A phenylalanine on a helix of the target, flanked by small alanines, is the most distinctive residue of this site. The target is a RING-type domain-containing protein from Meloidogyne javanica, possibly just one domain of it, and the design is a 63-residue, three-helix minibinder. All structures and changes in binding here are computed, with no measurement to confirm them.

Target sequence: MNWIHCNKCSSVPATGKCFFWLTSCGHVFCGECAGIEKGSIVHGTTNSVSCFVCHHNVKAVQIRRGMDQSAAVLFRPPNELLQKLSQFYKIGEIIKFQAWQFASFQRLRQGKDTSQEVYYKQLLQKKDRDLEKALEENKRLNTLLESKEKEIRQLSQQQKE

Starting binder: SLEKEVLRLAVNMHQEYMQASNQEEMLAVVAKYAPKVEEFKDDPKLYKWGQKIVDIHREAALN

Backbone model:
């Protein structure tokens, strides 16, 4: 499972060329999307970034092996959370971070605009409603047709008599 | 303990959620687990926490 990925461009650490940053608002960006150049990196310092998801200027720390433990816990495998019963509130925060990162990765990895999926869902719903209306109208017209056919038979019989 | 039970429920839902392939599957996991939180109705603290975890997953999947 991979919850370390850029929330803007979906790049992952395995690509090997980017440092990754955790924002104080709980989002993750590669250095390029965070606007942090390699030459301006100072060990152990926080940087100010504009969060592409929250639209706020926030602080960010580099995701690295020596990072503060209070932030590092966000990246632990879910099965390890069962061992932290005394930190109930913190476990909820960790789950929130991981659930949102996973959903973000699914949206970005599929390469499709969420708007495109929403558009097709809405289009299908509209077509379903239109089909229902057409079927109702077809039933109404058939009933009317049967009524008119009966009327014509009655008039035809009267004319022969 | 009930605390351990609600935590296990949350982690189990979370693990299954993270194996989903798309939004529909994520929401199906939420729908599967949401009723199980009702088992904690008599402990308001645990019940509220469990519902929060379910809501977190639902909100994440929908956004």
């Amino acid at each position: 499972m991979n919850w370390i990925h850029c929330n803007k461009c979906s790049s992952v650490p395995a690509t090997g060329k980017c440092f990754f940053w955790l924002t104080s608002c709980g989002h993750v960006f590669c250095g390029e999307c965070a606007g942090i150049e390699k030459g301006s990196i100072v060990h152990g310092t926080t940087n100010s970034v504009s969060c592409f998801v929250c639209h706020h200027n926030v602080k960010a720390v580099q995701i690295r092996r020596g990072m503060d433990q209070s932030a590092a816990v966000l990246f632990r495998p879910p099965n390890e959370l069962l061992q932290k019963l005394s930190q109930f509130y913190k476990i909820g925060e960790i789950i929130k971070f991981q659930a949102w990162q996973f959903a973000s990765f699914q949206r970005l990895r599929q390469g499709k605009d969420t708007s495109q999926e929403v558009y097709y869902k809405q289009l299908l719903q509209k077509k379903d409603r239109d089909l229902e209306k057409a079927l109702e109208e077809n039933k109404r017209l058939n009933t009317l047709l049967e009524s008119k056919e009966k009327e014509i038979r009655q008039l035809s019989q009267q004319q022969k008599e | 303990s009930l605390e351990k039970e609600v935590l296990r429920l949350a982690v189990n839902m979370h693990q299954e959620y993270m194996q989903a392939s798309n939004q529909e599957e994520m929401l199906a996991v939420v729908a599967k687990y949401a009723p199980k939180v009702e088992e904690f109705k008599d402990d308001p603290k645990l019940y509220k926490w469990g519902q929060k975890i379910v809501d977190i997953h639902r909100e994440a999947a929908l956004n």

At the start, binder helix 1 runs from target Phe88 to that phenylalanine, Phe102. Helix 2 adds Met26 beside it, and helix 3 reaches target Ile95, Lys96, Ala99 and Trp100. Every mutation is in the binder, and each variant is compared with its parent, the best design so far.

H14R reduces predicted binding. In the parent, His14 on helix 1 sits among target Pro78, Ile95, Gln98 and Ala99 and hydrogen-bonds to Gln98. The variant cannot be placed reliably, but a long, charged arginine plausibly suits this partly nonpolar spot poorly.

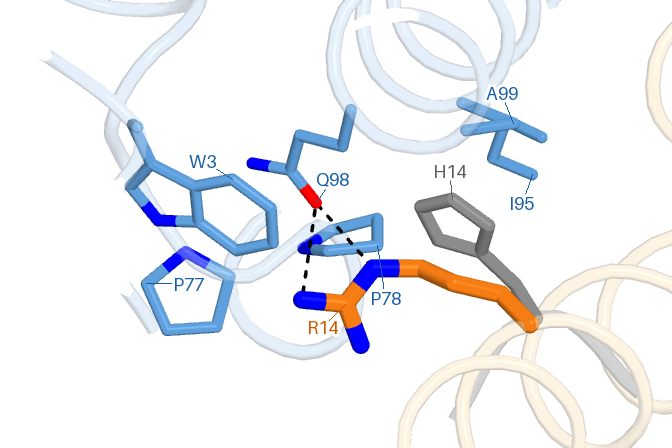
H14R near target Pro78, Ile95, Gln98 and Ala99, with the old side chain gray, the new one orange and target residues blue. Here and below, any dashes link polar atoms that lie close in one sampled model; the text goes by what most predictions agree on, which may be fewer bonds.

H14Q with Y17F is expected to help, and this variant becomes the parent. Binder Gln14 keeps the hydrogen bond to target Gln98 and adds one to the backbone of Ile95. A turn along helix 1, Phe17 gives up the tyrosine's bond to the target Ala99 backbone and lies against Ala99, Phe102 and now Ala103, a nonpolar patch suited to a bare ring. Some contacts elsewhere drop out, and neither mutation can be credited alone.

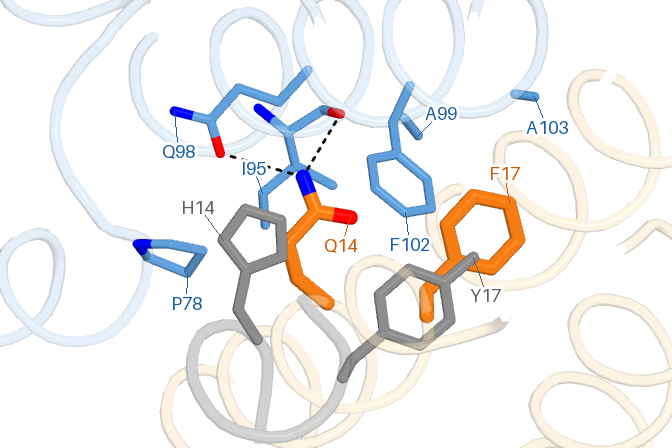
H14Q and Y17F with target Ile95, Gln98, Ala99, Phe102 and Ala103.

The variant carrying Q14Y and I56M is predicted to bind worse. It replaces the hydrogen-bonding glutamine and a helix 3 isoleucine that touches target Lys96, and it yields no dependable complex. Tyrosine may be too bulky here, though the methionine could also be responsible.

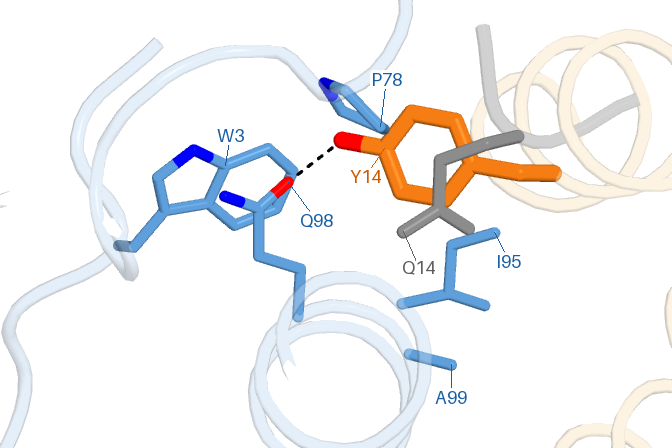
Q14Y beside target Trp3, Pro78, Ile95 and Gln98.

F17V is expected to hurt. The parent's ring spans target Ala99, Phe102 and Ala103, while the valine's placement is uncertain. A short, branched side chain probably cannot cover the same surface, and valine also favors helices less.

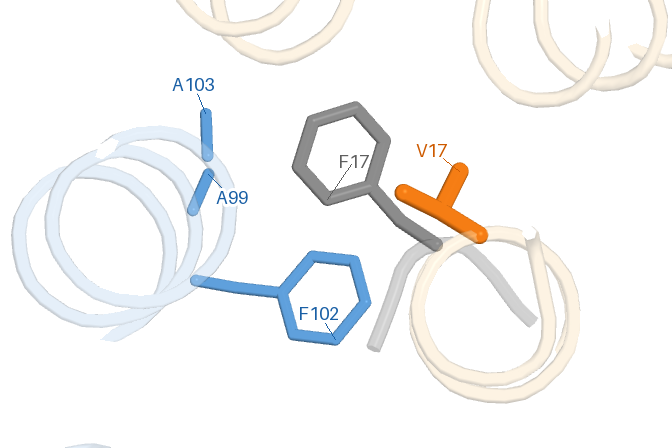
F17V facing target Ala99, Phe102 and Ala103.

With E25S, predicted binding is reduced. Binder Glu25, on helix 2, has no lasting contact with the target, and the variant has no clear binding mode, so contacts do not explain this result.

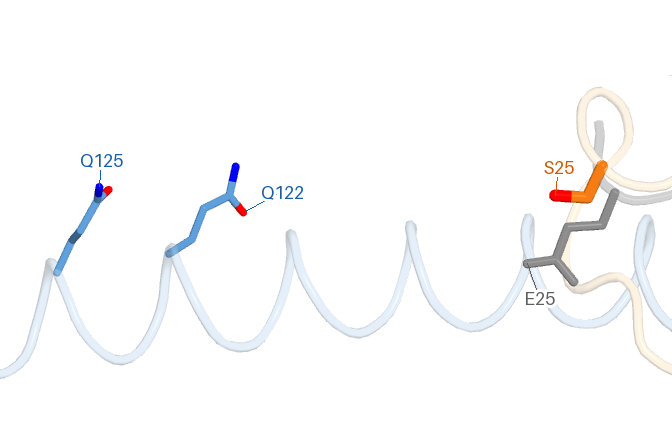
E25S shown with target Gln122 and Gln125.

F17M is predicted to bind far worse. Methionine is hydrophobic but flexible, and it lacks the flat face that the parent lays against target Phe102 and the neighboring alanines. Its own contacts are uncertain, but the result suggests that hydrophobicity alone is not enough.

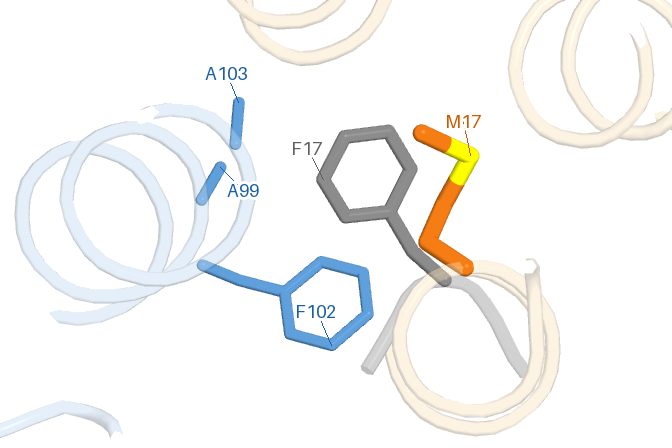
F17M next to target Ala99, Phe102 and Ala103.

Together, K4L and A20S reduce predicted binding. In the parent, Lys4 on helix 1 rests on target Leu85, and the backbone of binder Ala20, in the following loop, hydrogen-bonds to target Gln106. Without a trustworthy model of the pair, the cause stays open.

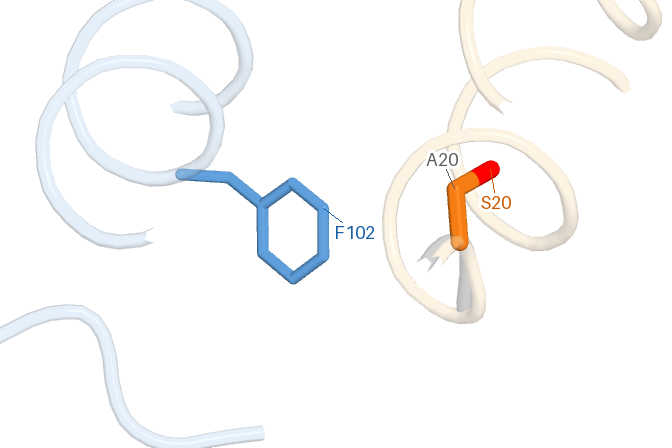
A20S shown with target Phe102.

I56W improves predicted binding and is carried forward. The isoleucine touches only target Lys96, whereas tryptophan also covers Gly92. Glycine has no side chain, so it likely leaves room for a broad ring to lie against the helix. Binder His57 also regains contact with target Ala99. The gain comes even though binder Leu7 leaves target Leu85 and binder Gln14 loses its hydrogen bonds, which suggests those bonds are dispensable.

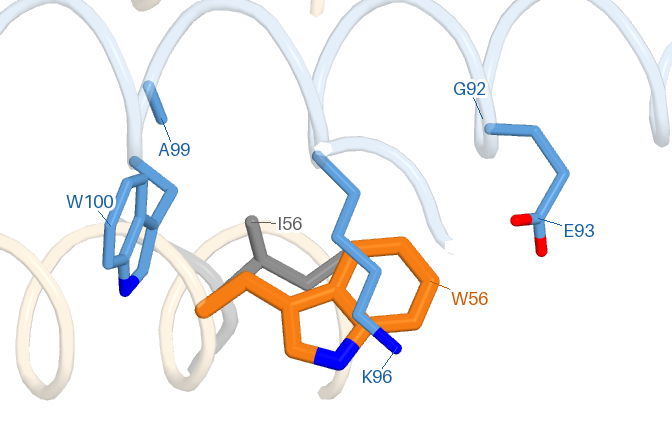
I56W among target Gly92, Glu93, Lys96 and Trp100.

Combining M18I with L46V sharply reduces predicted binding. Both positions keep their partners: Ile18 on binder helix 1 meets target Trp3, Pro78 and Phe102, and Val46 on binder helix 3 meets target Phe88. Nearby, binder Phe17 loses target Ala103, and binder Gln14 trades packing against target Ile95 for a bond to its backbone. Branching close to the backbone may disturb the helices, but these modest shifts hardly explain so large a loss.

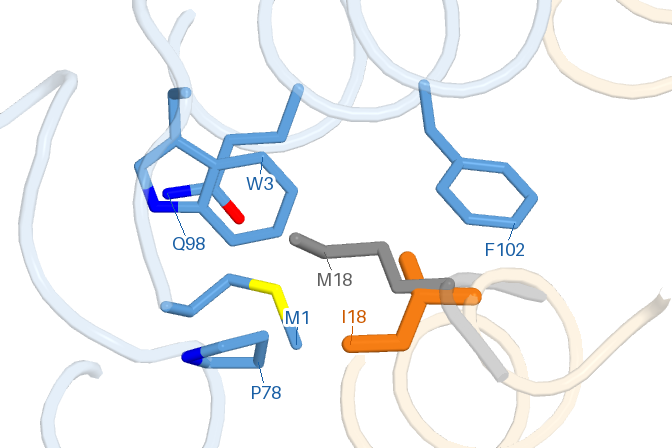
M18I near target Trp3, Pro78 and Phe102.

S21G is expected to hurt. The loop serine only grazes target Gln106 and Gln110, while glycine gains a backbone hydrogen bond to Gln110. A more flexible loop may cost more than that bond returns.

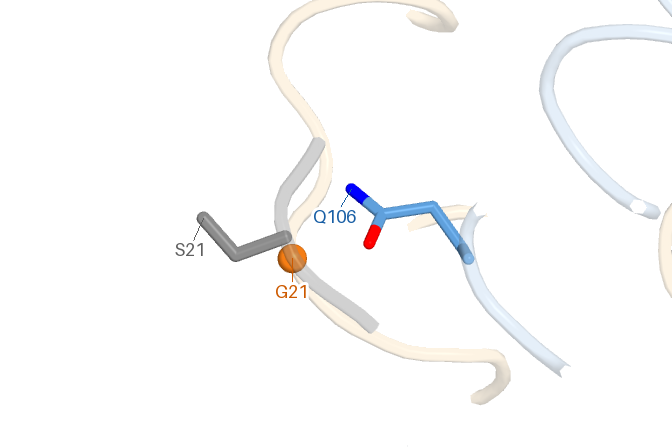
S21G beside target Gln106.

Predicted binding is greatly reduced by F17L. No reliable arrangement emerges to replace the ring's contacts with target Ala99, Phe102 and Ala103. Leucine is both nonpolar and comfortable in helices, so the missing aromatic shape is the likelier cause.

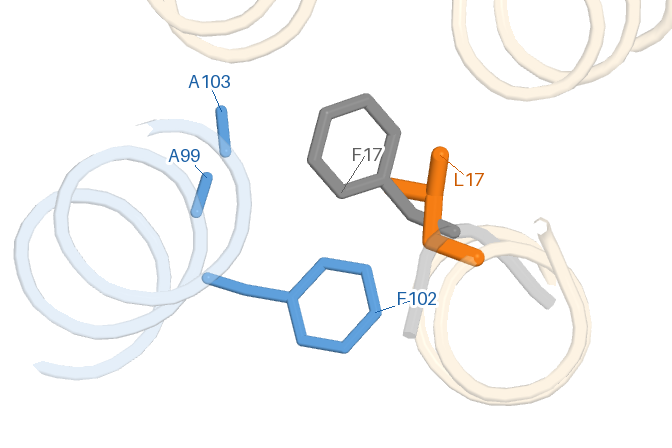
F17L laid onto the parent's pose, with target Ala99, Phe102 and Ala103.

The W56F variant is predicted to bind worse. The smaller ring keeps target Lys96 but leaves Gly92 for Ala99 and Trp100. Binder Ile53 shifts from target Ile95 to Gly92 and Lys96, and binder Ala60 loses target Ala99. This rearranged packing apparently does not make up for the broader indole.

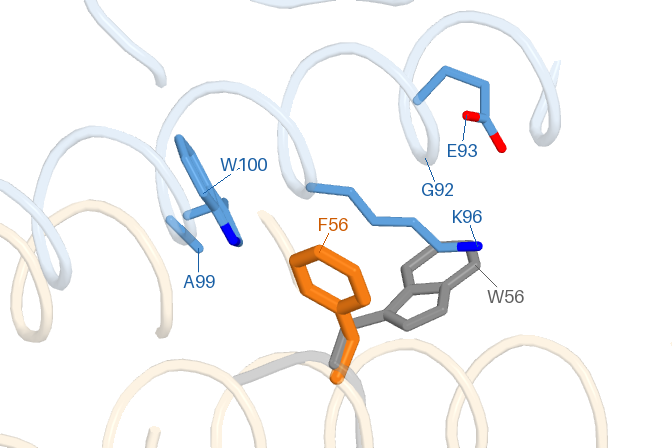
W56F with target Gly92, Lys96, Ala99 and Trp100.

L7Y greatly improves predicted binding and joins the parent. On helix 1, leucine touches target Leu82, Phe88 and Ile91, and tyrosine keeps Phe88 and Ile91. Meanwhile, binder Val6, Leu46 and Trp49 all lose contact with target Phe88. An aromatic partner may suit that ring better than the earlier cluster does, although the contacts alone do not account for the size of the gain.

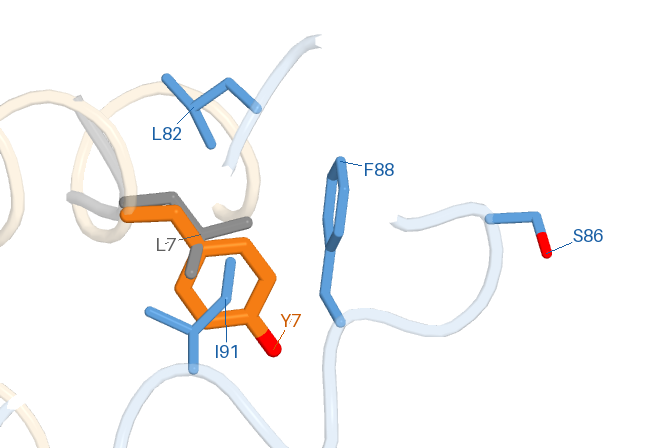
L7Y near target Leu82, Phe88 and Ile91.

F17R is expected to hurt badly. It puts a charge where the parent's ring meets the nonpolar patch around target Phe102, and the model finds no convincing placement. Burying that charge would probably be costly, on top of losing the ring.

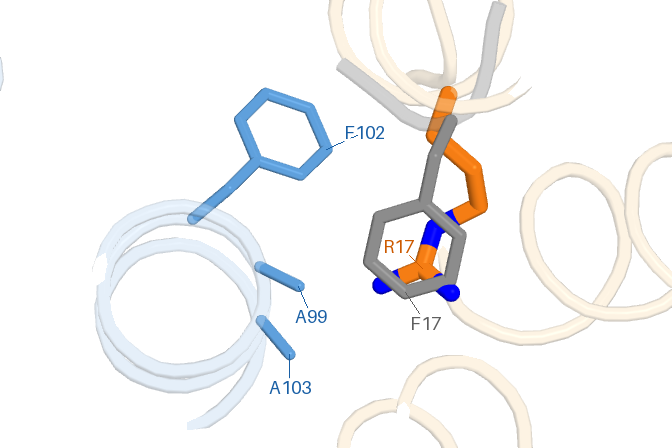
F17R opposite target Ala99, Phe102 and Ala103.

W49N plus W56A is predicted to bind far worse. On binder helix 3, Trp49 leans on target Ile91, but asparagine makes no persistent contact. Binder Ala56 still touches target Lys96 but uncovers Gly92. Lost nonpolar surface is a reasonable explanation, though the share of each mutation is unknown.

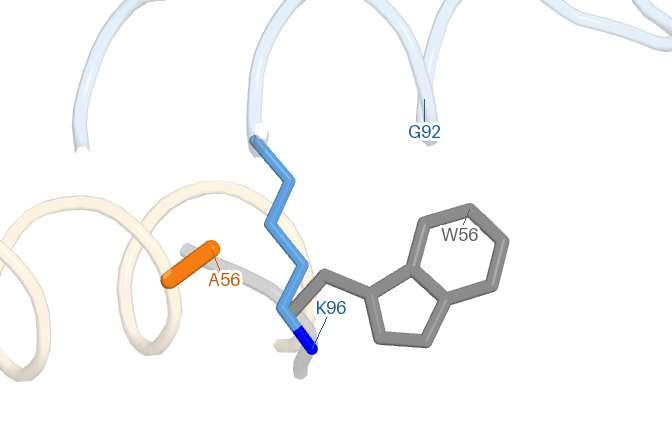
W56A with target Gly92 and Lys96.

With N22Q and N63W, predicted binding is strongly reduced. Binder loop residue 22 loses its faint contact with target Gln110. At the binder's end, tryptophan turns a glancing contact into packing against target Trp100 and Arg107, with a backbone hydrogen bond to the latter. These mostly added contacts do not explain the loss.

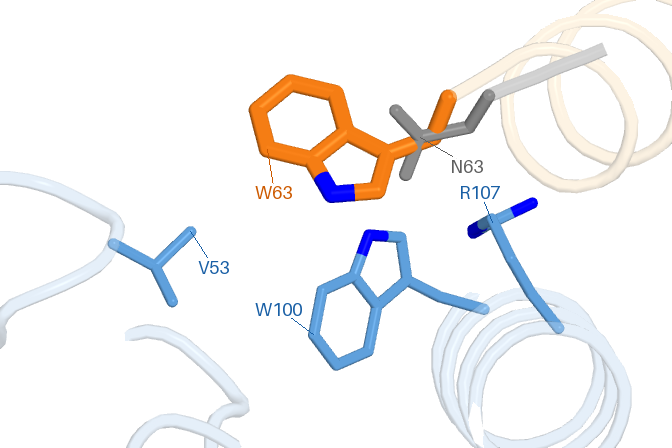
N63W near target Val53, Trp100 and Arg107.

The best design overall carries L7Y, H14Q, Y17F and I56W. It is predicted to bind far better than the start, and its interface is modelled with confidence.

Final binder: SLEKEVYRLAVNMQQEFMQASNQEEMLAVVAKYAPKVEEFKDDPKLYKWGQKIVDWHREAALN

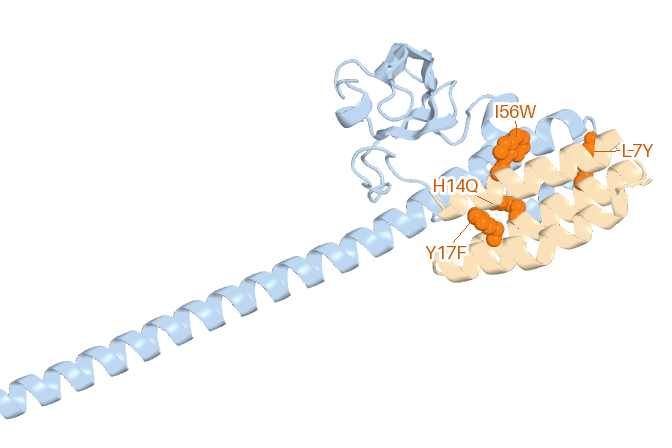
The final complex, with the target pale blue, the binder pale orange and side chains that differ from the start as orange spheres.

For this target, the predictions favor aromatic side chains at three binder positions: tyrosine at 7 against target Phe88 and Ile91, phenylalanine at 17 across target Ala99, Phe102 and Ala103, and tryptophan at 56 over target Gly92 and Lys96. Binder position 14 appears to suit a moderately sized, neutral polar residue such as glutamine, although that mutation is only seen alongside Y17F. Binder Met18 and Trp49 supply nonpolar packing that seems worth keeping, again on evidence from paired mutations.

The predictions disfavor aliphatic or charged replacements at binder position 17, arginine at 14 and a smaller side chain at 56. They also give no support to the changes tried in and around the first loop or at the C-terminus, even those that add contacts.